# Designing a nanobody against a THUMP domain

The target is the THUMP domain of a probable tRNA sulfurtransferase from Sulfurisphaera tokodaii.

Target sequence: KGDFSKLSKVFGIASFSPADVISFSKLQDIVDFVKNKYAEKVKGKKFAIRVRRVGKHNFTSLDAAKVIGSSLYPYSSGVDLENPEIEIHVDIRQDYAYVYDKV

Starting nanobody, numbered sequentially along its chain: EVQLVESGGGLVKPGGSLRLSCAASGRPLSTLVMAWFRQAPGKEREFVSAIMKSGSTLYADSVKGRFTISRDNAKNSLYLQMNSLRAEDTAVYYCAAFSGSRIITSAGSVSYWGQGTLVTVSS

Here is the predicted structure of the unmutated complex.
Amino acid sequence: KGDFSKLSKVFGIASFSPADVISFSKLQDIVDFVKNKYAEKVKGKKFAIRVRRVGKHNFTSLDAAKVIGSSLYPYSSGVDLENPEIEIHVDIRQDYAYVYDKV
Amino acid sequence: EVQLVESGGGLVKPGGSLRLSCAASGRPLSTLVMAWFRQAPGKEREFVSAIMKSGSTLYADSVKGRFTISRDNAKNSLYLQMNSLRAEDTAVYYCAAFSGSRIITSAGSVSYWGQGTLVTVSS
Repeated sequence: KGDFSKLSKVFGIASFSPADVISFSKLQDIVDFVKNKYAEKVKGKKFAIRVRRVGKHNFTSLDAAKVIGSSLYPYSSGVDLENPEIEIHVDIRQDYAYVYDKV
Repeated sequence: EVQLVESGGGLVKPGGSLRLSCAASGRPLSTLVMAWFRQAPGKEREFVSAIMKSGSTLYADSVKGRFTISRDNAKNSLYLQMNSLRAEDTAVYYCAAFSGSRIITSAGSVSYWGQGTLVTVSS
């Protein structure tokens, strides 16, 4: 798994999970992975999806955030972009992605 | 079915270099995500490096700047150039391949393993 120590070593910071690095060929591969990983974790909670994207794809960061969010919404208490109880990050590269969260 | 055969392991002094090779058969390497994992005595297999179908590379933090993964699609071979070796790099090194969309930093997601090659870094 990726090392997130660089992201968390500032005084007063939130807690980050280690990243999973997944290969993908289409957006749905990412959606399926994130849903399987987070459906249980978002139960009874407000959540937000944060997407960064670098590379050439047939979808935008906004497209990805909407589709991923829609897949988790039925399991959750809803979306809160400002103060989520769990913040799910998806950092998309050309054919692999980092997936991690902040609580 | 994919077969992977590693070579190039051996004994080397700290600060030294070694190049590992992995010959693949059964499928073109270009159709697979390829990786190196390693297992030190008493430890779990851990991710070292991967090369994506696109050619993009990933490295564990512990090896960044010292190790270089590469492939030669014409020879159907994967390589790991290991420089500035340390005692902590002592391990059995495994060639690994993933088919399909998978967690590429997890040994549990590997589709095909080689048998491993031992690297010992010792004075």

Every structure and binding effect here is computed rather than measured.

## The nanobody's CDR2 and CDR3 loops

Problem: The first mutant changes nanobody Ser54 to Asp and Gly100 to Ile. Ser54, in CDR2, hydrogen-bonds to target Asp95, while the backbone of Gly100, in CDR3, bonds to target Ser23. Does predicted binding go down?

Solution: Yes, steeply, and no reliable pose emerges. Charge repulsion at position 54 or crowding at position 100 could be responsible.

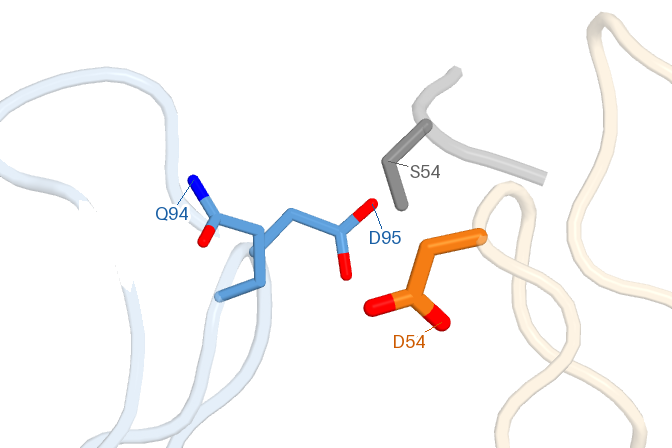
Ser54 to Asp beside target Gln94 and Asp95, with the old side chain gray, the new one orange and target residues blue. These views use one predicted model apiece and draw its polar contacts as dashes; some don't hold up in repeat predictions, and the text doesn't count them.

Problem: Arg102, in CDR3, uses its backbone to hydrogen-bond with target Ser23. Which direction does predicted binding move with Arg102 to Tyr?

Solution: Downward. Tyrosine keeps the backbone-to-backbone bond, but another bond to target Ser23 disappears, and binder Ser101 stops packing against target Asp29. The ring may unsettle the loop.

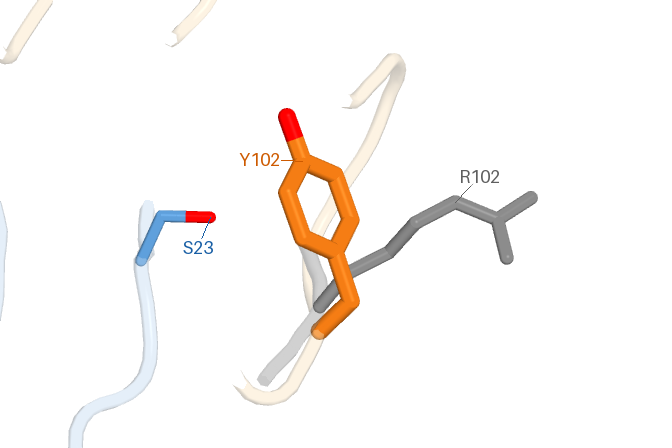
Arg102 to Tyr beside target Ser23.

Problem: Thr105, in CDR3, rests against Val21 on a target strand. Is modelled binding impaired by Thr105 to Trp?

Solution: Yes, impaired, and the nanobody's placement becomes uncertain. A broad, rigid ring may not fit here.

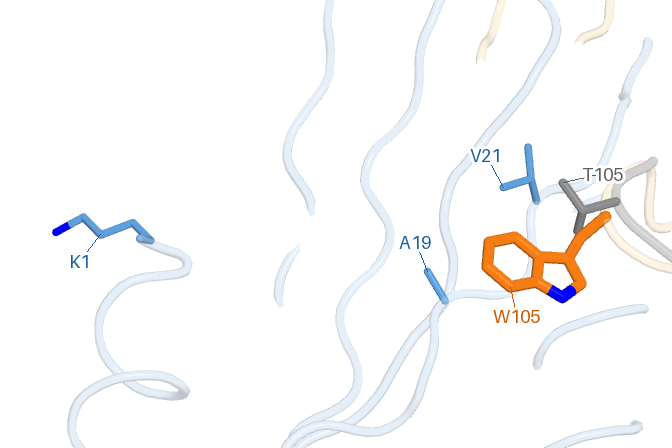
Thr105 to Trp near target Lys1, Ala19 and Val21.

Problem: Met52, in CDR2, nestles against target Ser23, Asp95 and Tyr96. After the Met52 to Lys mutation, does predicted binding fall?

Solution: Yes, sharply, with no convincing pose. Despite the nearby aspartate, burying a charge where methionine sat is probably costly.

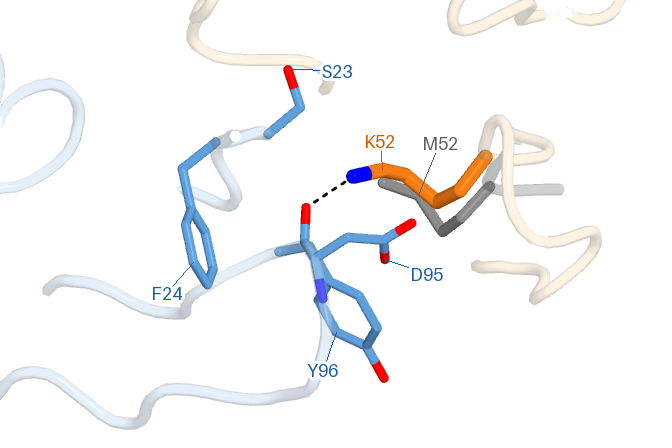
Met52 to Lys among target Ser23, Phe24, Asp95 and Tyr96.

## Around target Val21, Ser23 and Asp95

Problem: The starting design is still the current lead, with its Thr105 against target Val21. Which way does computed binding move with Thr105 to Arg?

Solution: Upward, and this mutant becomes the current lead. Arginine keeps the contact, while binder Met52 loses its packing against target Ser23. A flexible chain may fit where tryptophan's ring does not, though the contacts leave the gain unexplained.

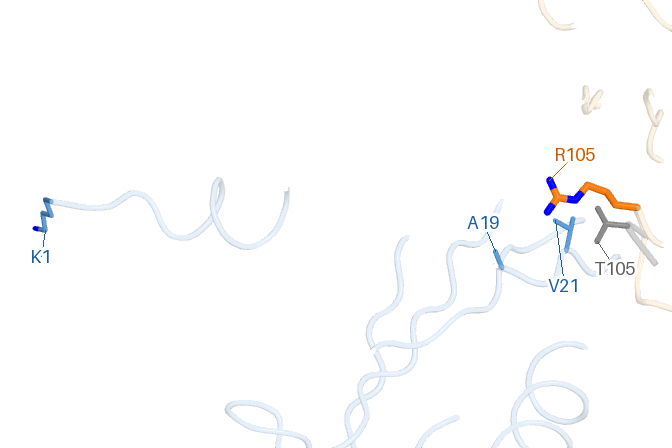
Thr105 to Arg near target Lys1, Ala19 and Val21.

Problem: In the current lead, Ser54 hydrogen-bonds to target Asp95, and Arg102 both pairs with the backbone of target Ser23 and forms a salt bridge with target Asp29. Is predicted binding impaired by Ser54 to Gln plus Arg102 to Lys?

Solution: Yes, it weakens. Gln54 packs against target Asp95 but bonds only through its backbone, and Lys102 keeps the backbone pairing without the salt bridge. Either loss may outweigh a new hydrogen bond from binder Ser56 to target Asp95.

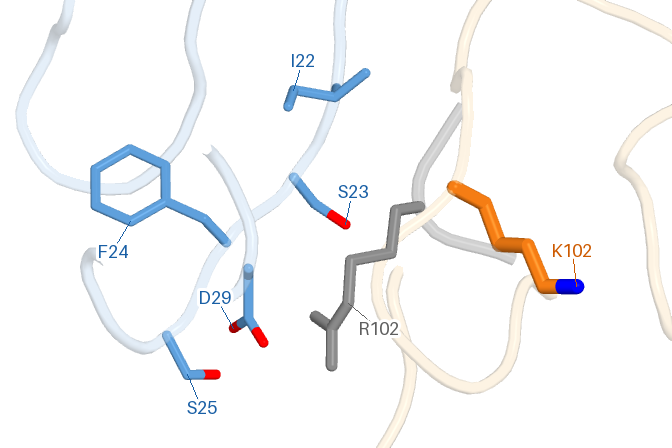
Arg102 to Lys near target Ser23, Ser25 and Asp29.

Problem: Ile104, in CDR3, lies against target Val21, and their backbones hydrogen-bond. After Ile104 to Trp, does expected binding drop?

Solution: Yes, greatly, and the complex cannot be modelled with confidence. The larger side chain may pry the paired backbones apart.

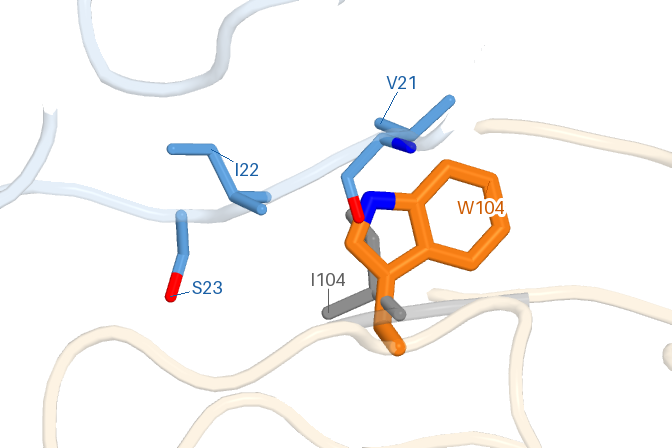
Ile104 to Trp beside target Val21, Ile22 and Ser23.

## CDR2 and the surface around target Tyr96

Problem: Binder Met52 now contacts target Asp95 and Tyr96. Where does predicted binding go with Met52 to His?

Solution: Far downward, leaving no dependable pose. Like lysine, histidine is more polar than methionine, which may spoil the packing.

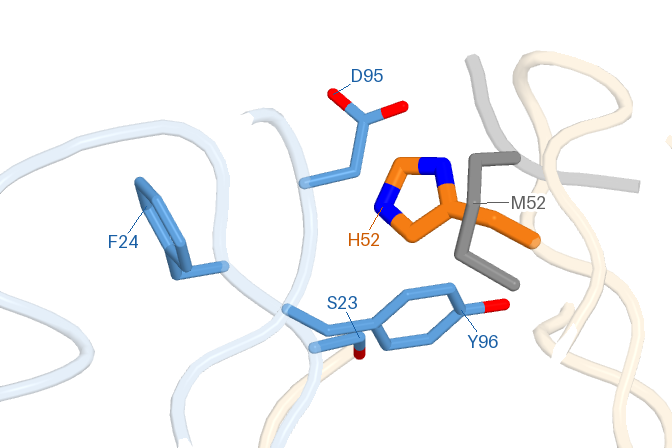
Met52 to His among target Ser23, Phe24, Asp95 and Tyr96.

Problem: In CDR2, Lys53 grazes target Asp95 and Leu58 leans on target Tyr96. Is modelled binding impaired by Lys53 to His with Leu58 to Val?

Solution: Yes, severely. His53 and Val58 keep much the same contacts, so these do not explain the drop. Shorter valine might cover the tyrosine less well, but neither mutation is tested alone.

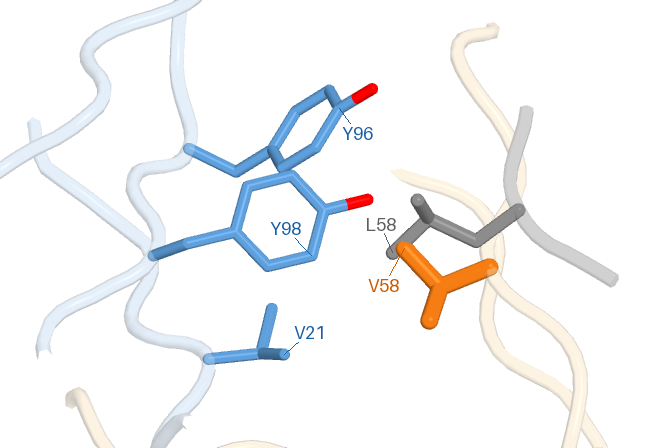
Leu58 to Val near target Val21, Tyr96 and Tyr98.

Problem: Ser56, in CDR2, touches target Tyr96, and Arg105, in CDR3, touches target Val21. After Ser56 to Asp and Arg105 to Val, does predicted binding go down?

Solution: No, it goes up instead, and both mutations enter the current lead. Both contacts persist, and binder Ser101 gains a hydrogen bond to the backbone of target Ser23, although Asp56 sits near the like charge of target Asp95. Hydrophobic, strand-favoring valine may suit its neighbor, but the credit cannot be assigned to either mutation.

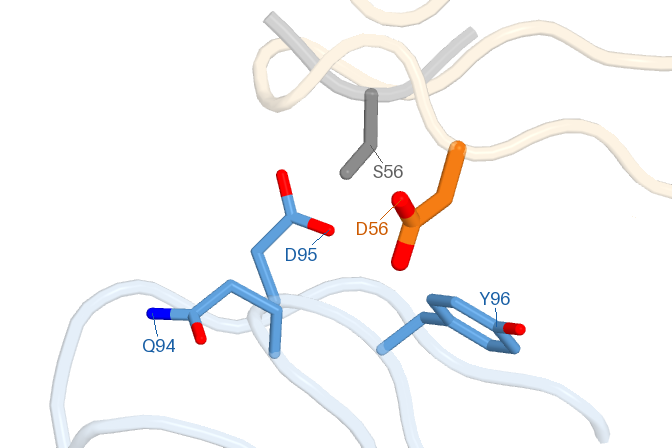
Ser56 to Asp beside target Gln94, Asp95 and Tyr96.

Problem: Binder Leu58 packs against target Tyr96, while its CDR2 neighbor Tyr59 makes no consistent target contact. Which direction does computed binding take with Leu58 to Phe and Tyr59 to Ile?

Solution: Steeply downward, without a trustworthy pose. Phenylalanine could crowd the interface, or replacing Tyr59 could disturb the loop's support.

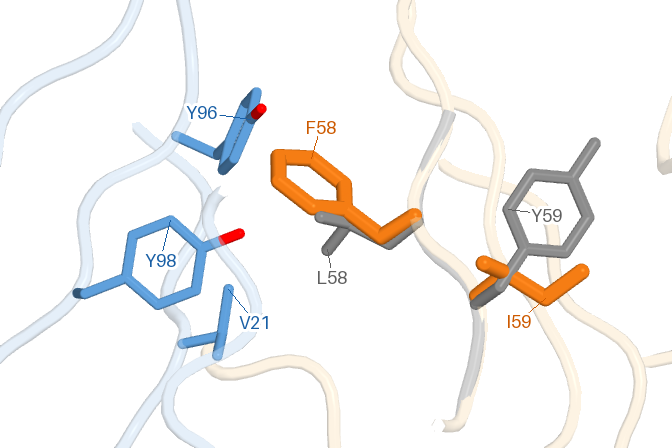
Leu58 to Phe and Tyr59 to Ile, overlaid on the earlier design's pose, near target Val21, Tyr96 and Tyr98.

Problem: Binder Met52 still sits against target Asp95 and Tyr96. Is predicted binding impaired by Met52 to Leu?

Solution: Yes, badly, and no clear placement is found. Hydrophobicity alone seems insufficient: the lysine, histidine and leucine results together suggest a need for methionine's uncharged, unbranched chain.

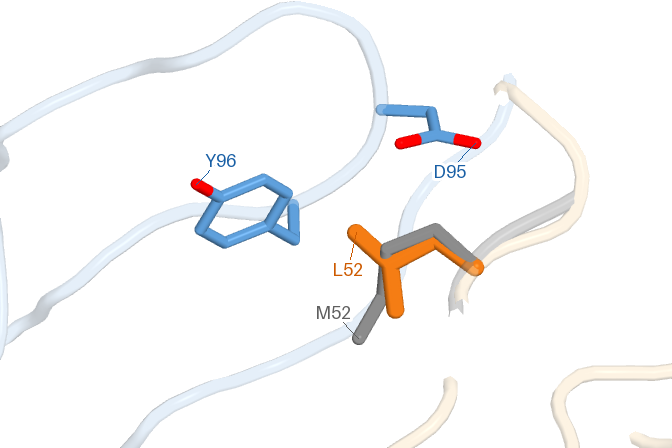
Met52 to Leu, overlaid on the earlier design's pose, beside target Asp95 and Tyr96.

## The target's strands and neighboring helix

Problem: Ser101, in CDR3, hydrogen-bonds to the backbone of target Ser23 and to Asp29 on the target's helix. After Ser101 to Pro, does expected binding decline?

Solution: Yes, it declines. Proline packs against target Asp29 but makes neither bond. It has no hydroxyl or backbone NH to donate a hydrogen, which likely explains the loss.

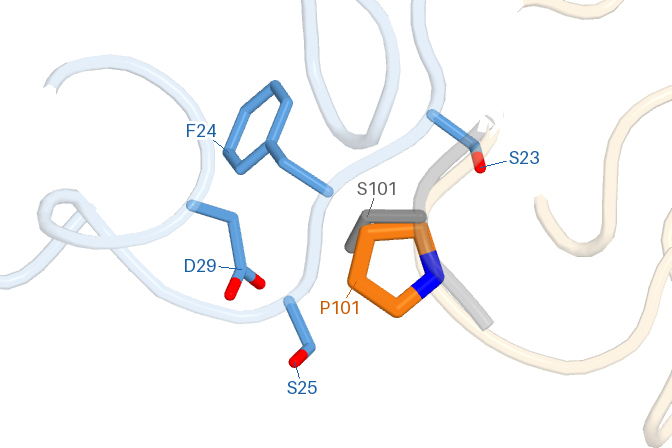
Ser101 to Pro near target Ser23, Phe24, Ser25 and Asp29.

Problem: Leu58, in CDR2, rests on target Tyr96. Which way does predicted binding move with Leu58 to Phe alone?

Solution: Far downward, and the pose is unresolved. This mutation is damaging even with binder Tyr59 intact, probably because the ring fits poorly in leucine's space.

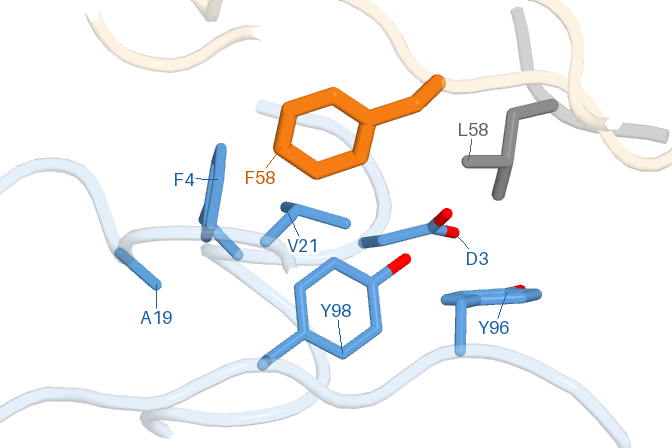
Leu58 to Phe near target Phe4, Val21, Tyr96 and Tyr98.

Problem: In CDR3, Ser101 bonds to target Ser23 and Asp29, and Ile103 packs against Phe33 on the target's helix. Is modelled binding impaired by Ser101 to Pro with Ile103 to Asn?

Solution: Yes, impaired. Pro101 only brushes the target, and the loop appears to slip by one residue: Asn103 takes over backbone pairing with target Ser23, Ile104 meets target Phe33, and Val105 pairs with target Val21. Binder Gly100 loses its bond to target Ser23, and Met52 its packing against target Asp95. The new contacts apparently cannot repay the losses.

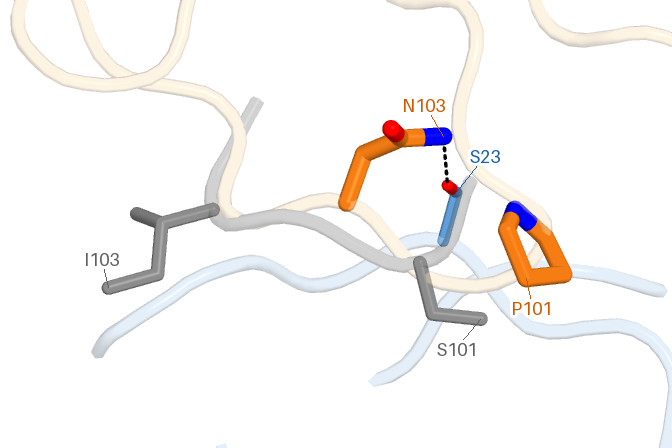
Ile103 to Asn and Ser101 to Pro beside target Ser23, with the old binder overlaid on the new pose.

Problem: Binder Ile104 holds target Val21 through packing and backbone pairing. After Ile104 to Met, does predicted binding fall?

Solution: Yes, dramatically. The pose shifts, and Met104 merely skims target Ala19 and Val21. Binder Leu58 reaches target Val21 and Ile103 meets target Ser23, while binder Met52 and Lys53 lose contacts with target Asp95. Alongside the tryptophan result, this suggests that isoleucine's compact, branched shape steadies the paired strands.

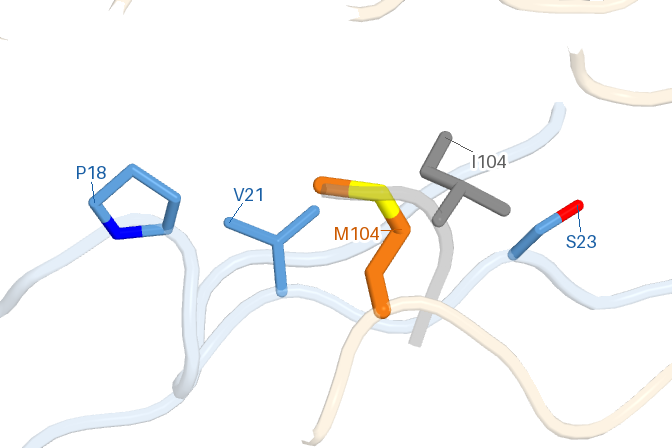
Ile104 to Met near target Pro18, Val21 and Ser23.

## The whole interface

The best design carries Ser56 to Asp and Thr105 to Val relative to the start. Its predicted binding is far better, and its interface is modelled with moderate confidence.

Final sequence: EVQLVESGGGLVKPGGSLRLSCAASGRPLSTLVMAWFRQAPGKEREFVSAIMKSGDTLYADSVKGRFTISRDNAKNSLYLQMNSLRAEDTAVYYCAAFSGSRIIVSAGSVSYWGQGTLVTVSS

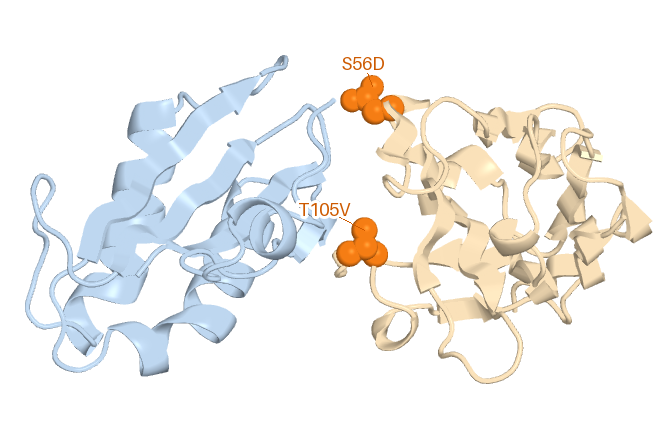
The final complex, with the target pale blue, the binder pale orange and the changed side chains, Asp56 and Val105, as orange spheres.

The predictions favor a CDR3 that pairs its backbone with target Val21 and Ser23. They prefer isoleucine at binder position 104, a hydrogen-bonding serine at 101, and arginine over tyrosine at 102. Ile103 covers target Phe33 and Gly100 adds a backbone bond, though neither is tested alone. Position 105 accepts arginine or, in the best combination, valine together with Asp56.

In CDR2, they favor slender Met52 and aliphatic Leu58 against target Tyr96, with Ser54 and the Lys53 backbone bonding to target Asp95. Framework Asp61 adds an untested salt bridge to target Lys6, while lying near the like charge of target Asp3.

The changes to avoid, by these predictions, are large rings at binder positions 58, 104 and 105, proline at 101, and even mild hydrophobic swaps at 52 and 104, where this target appears to demand a particular shape.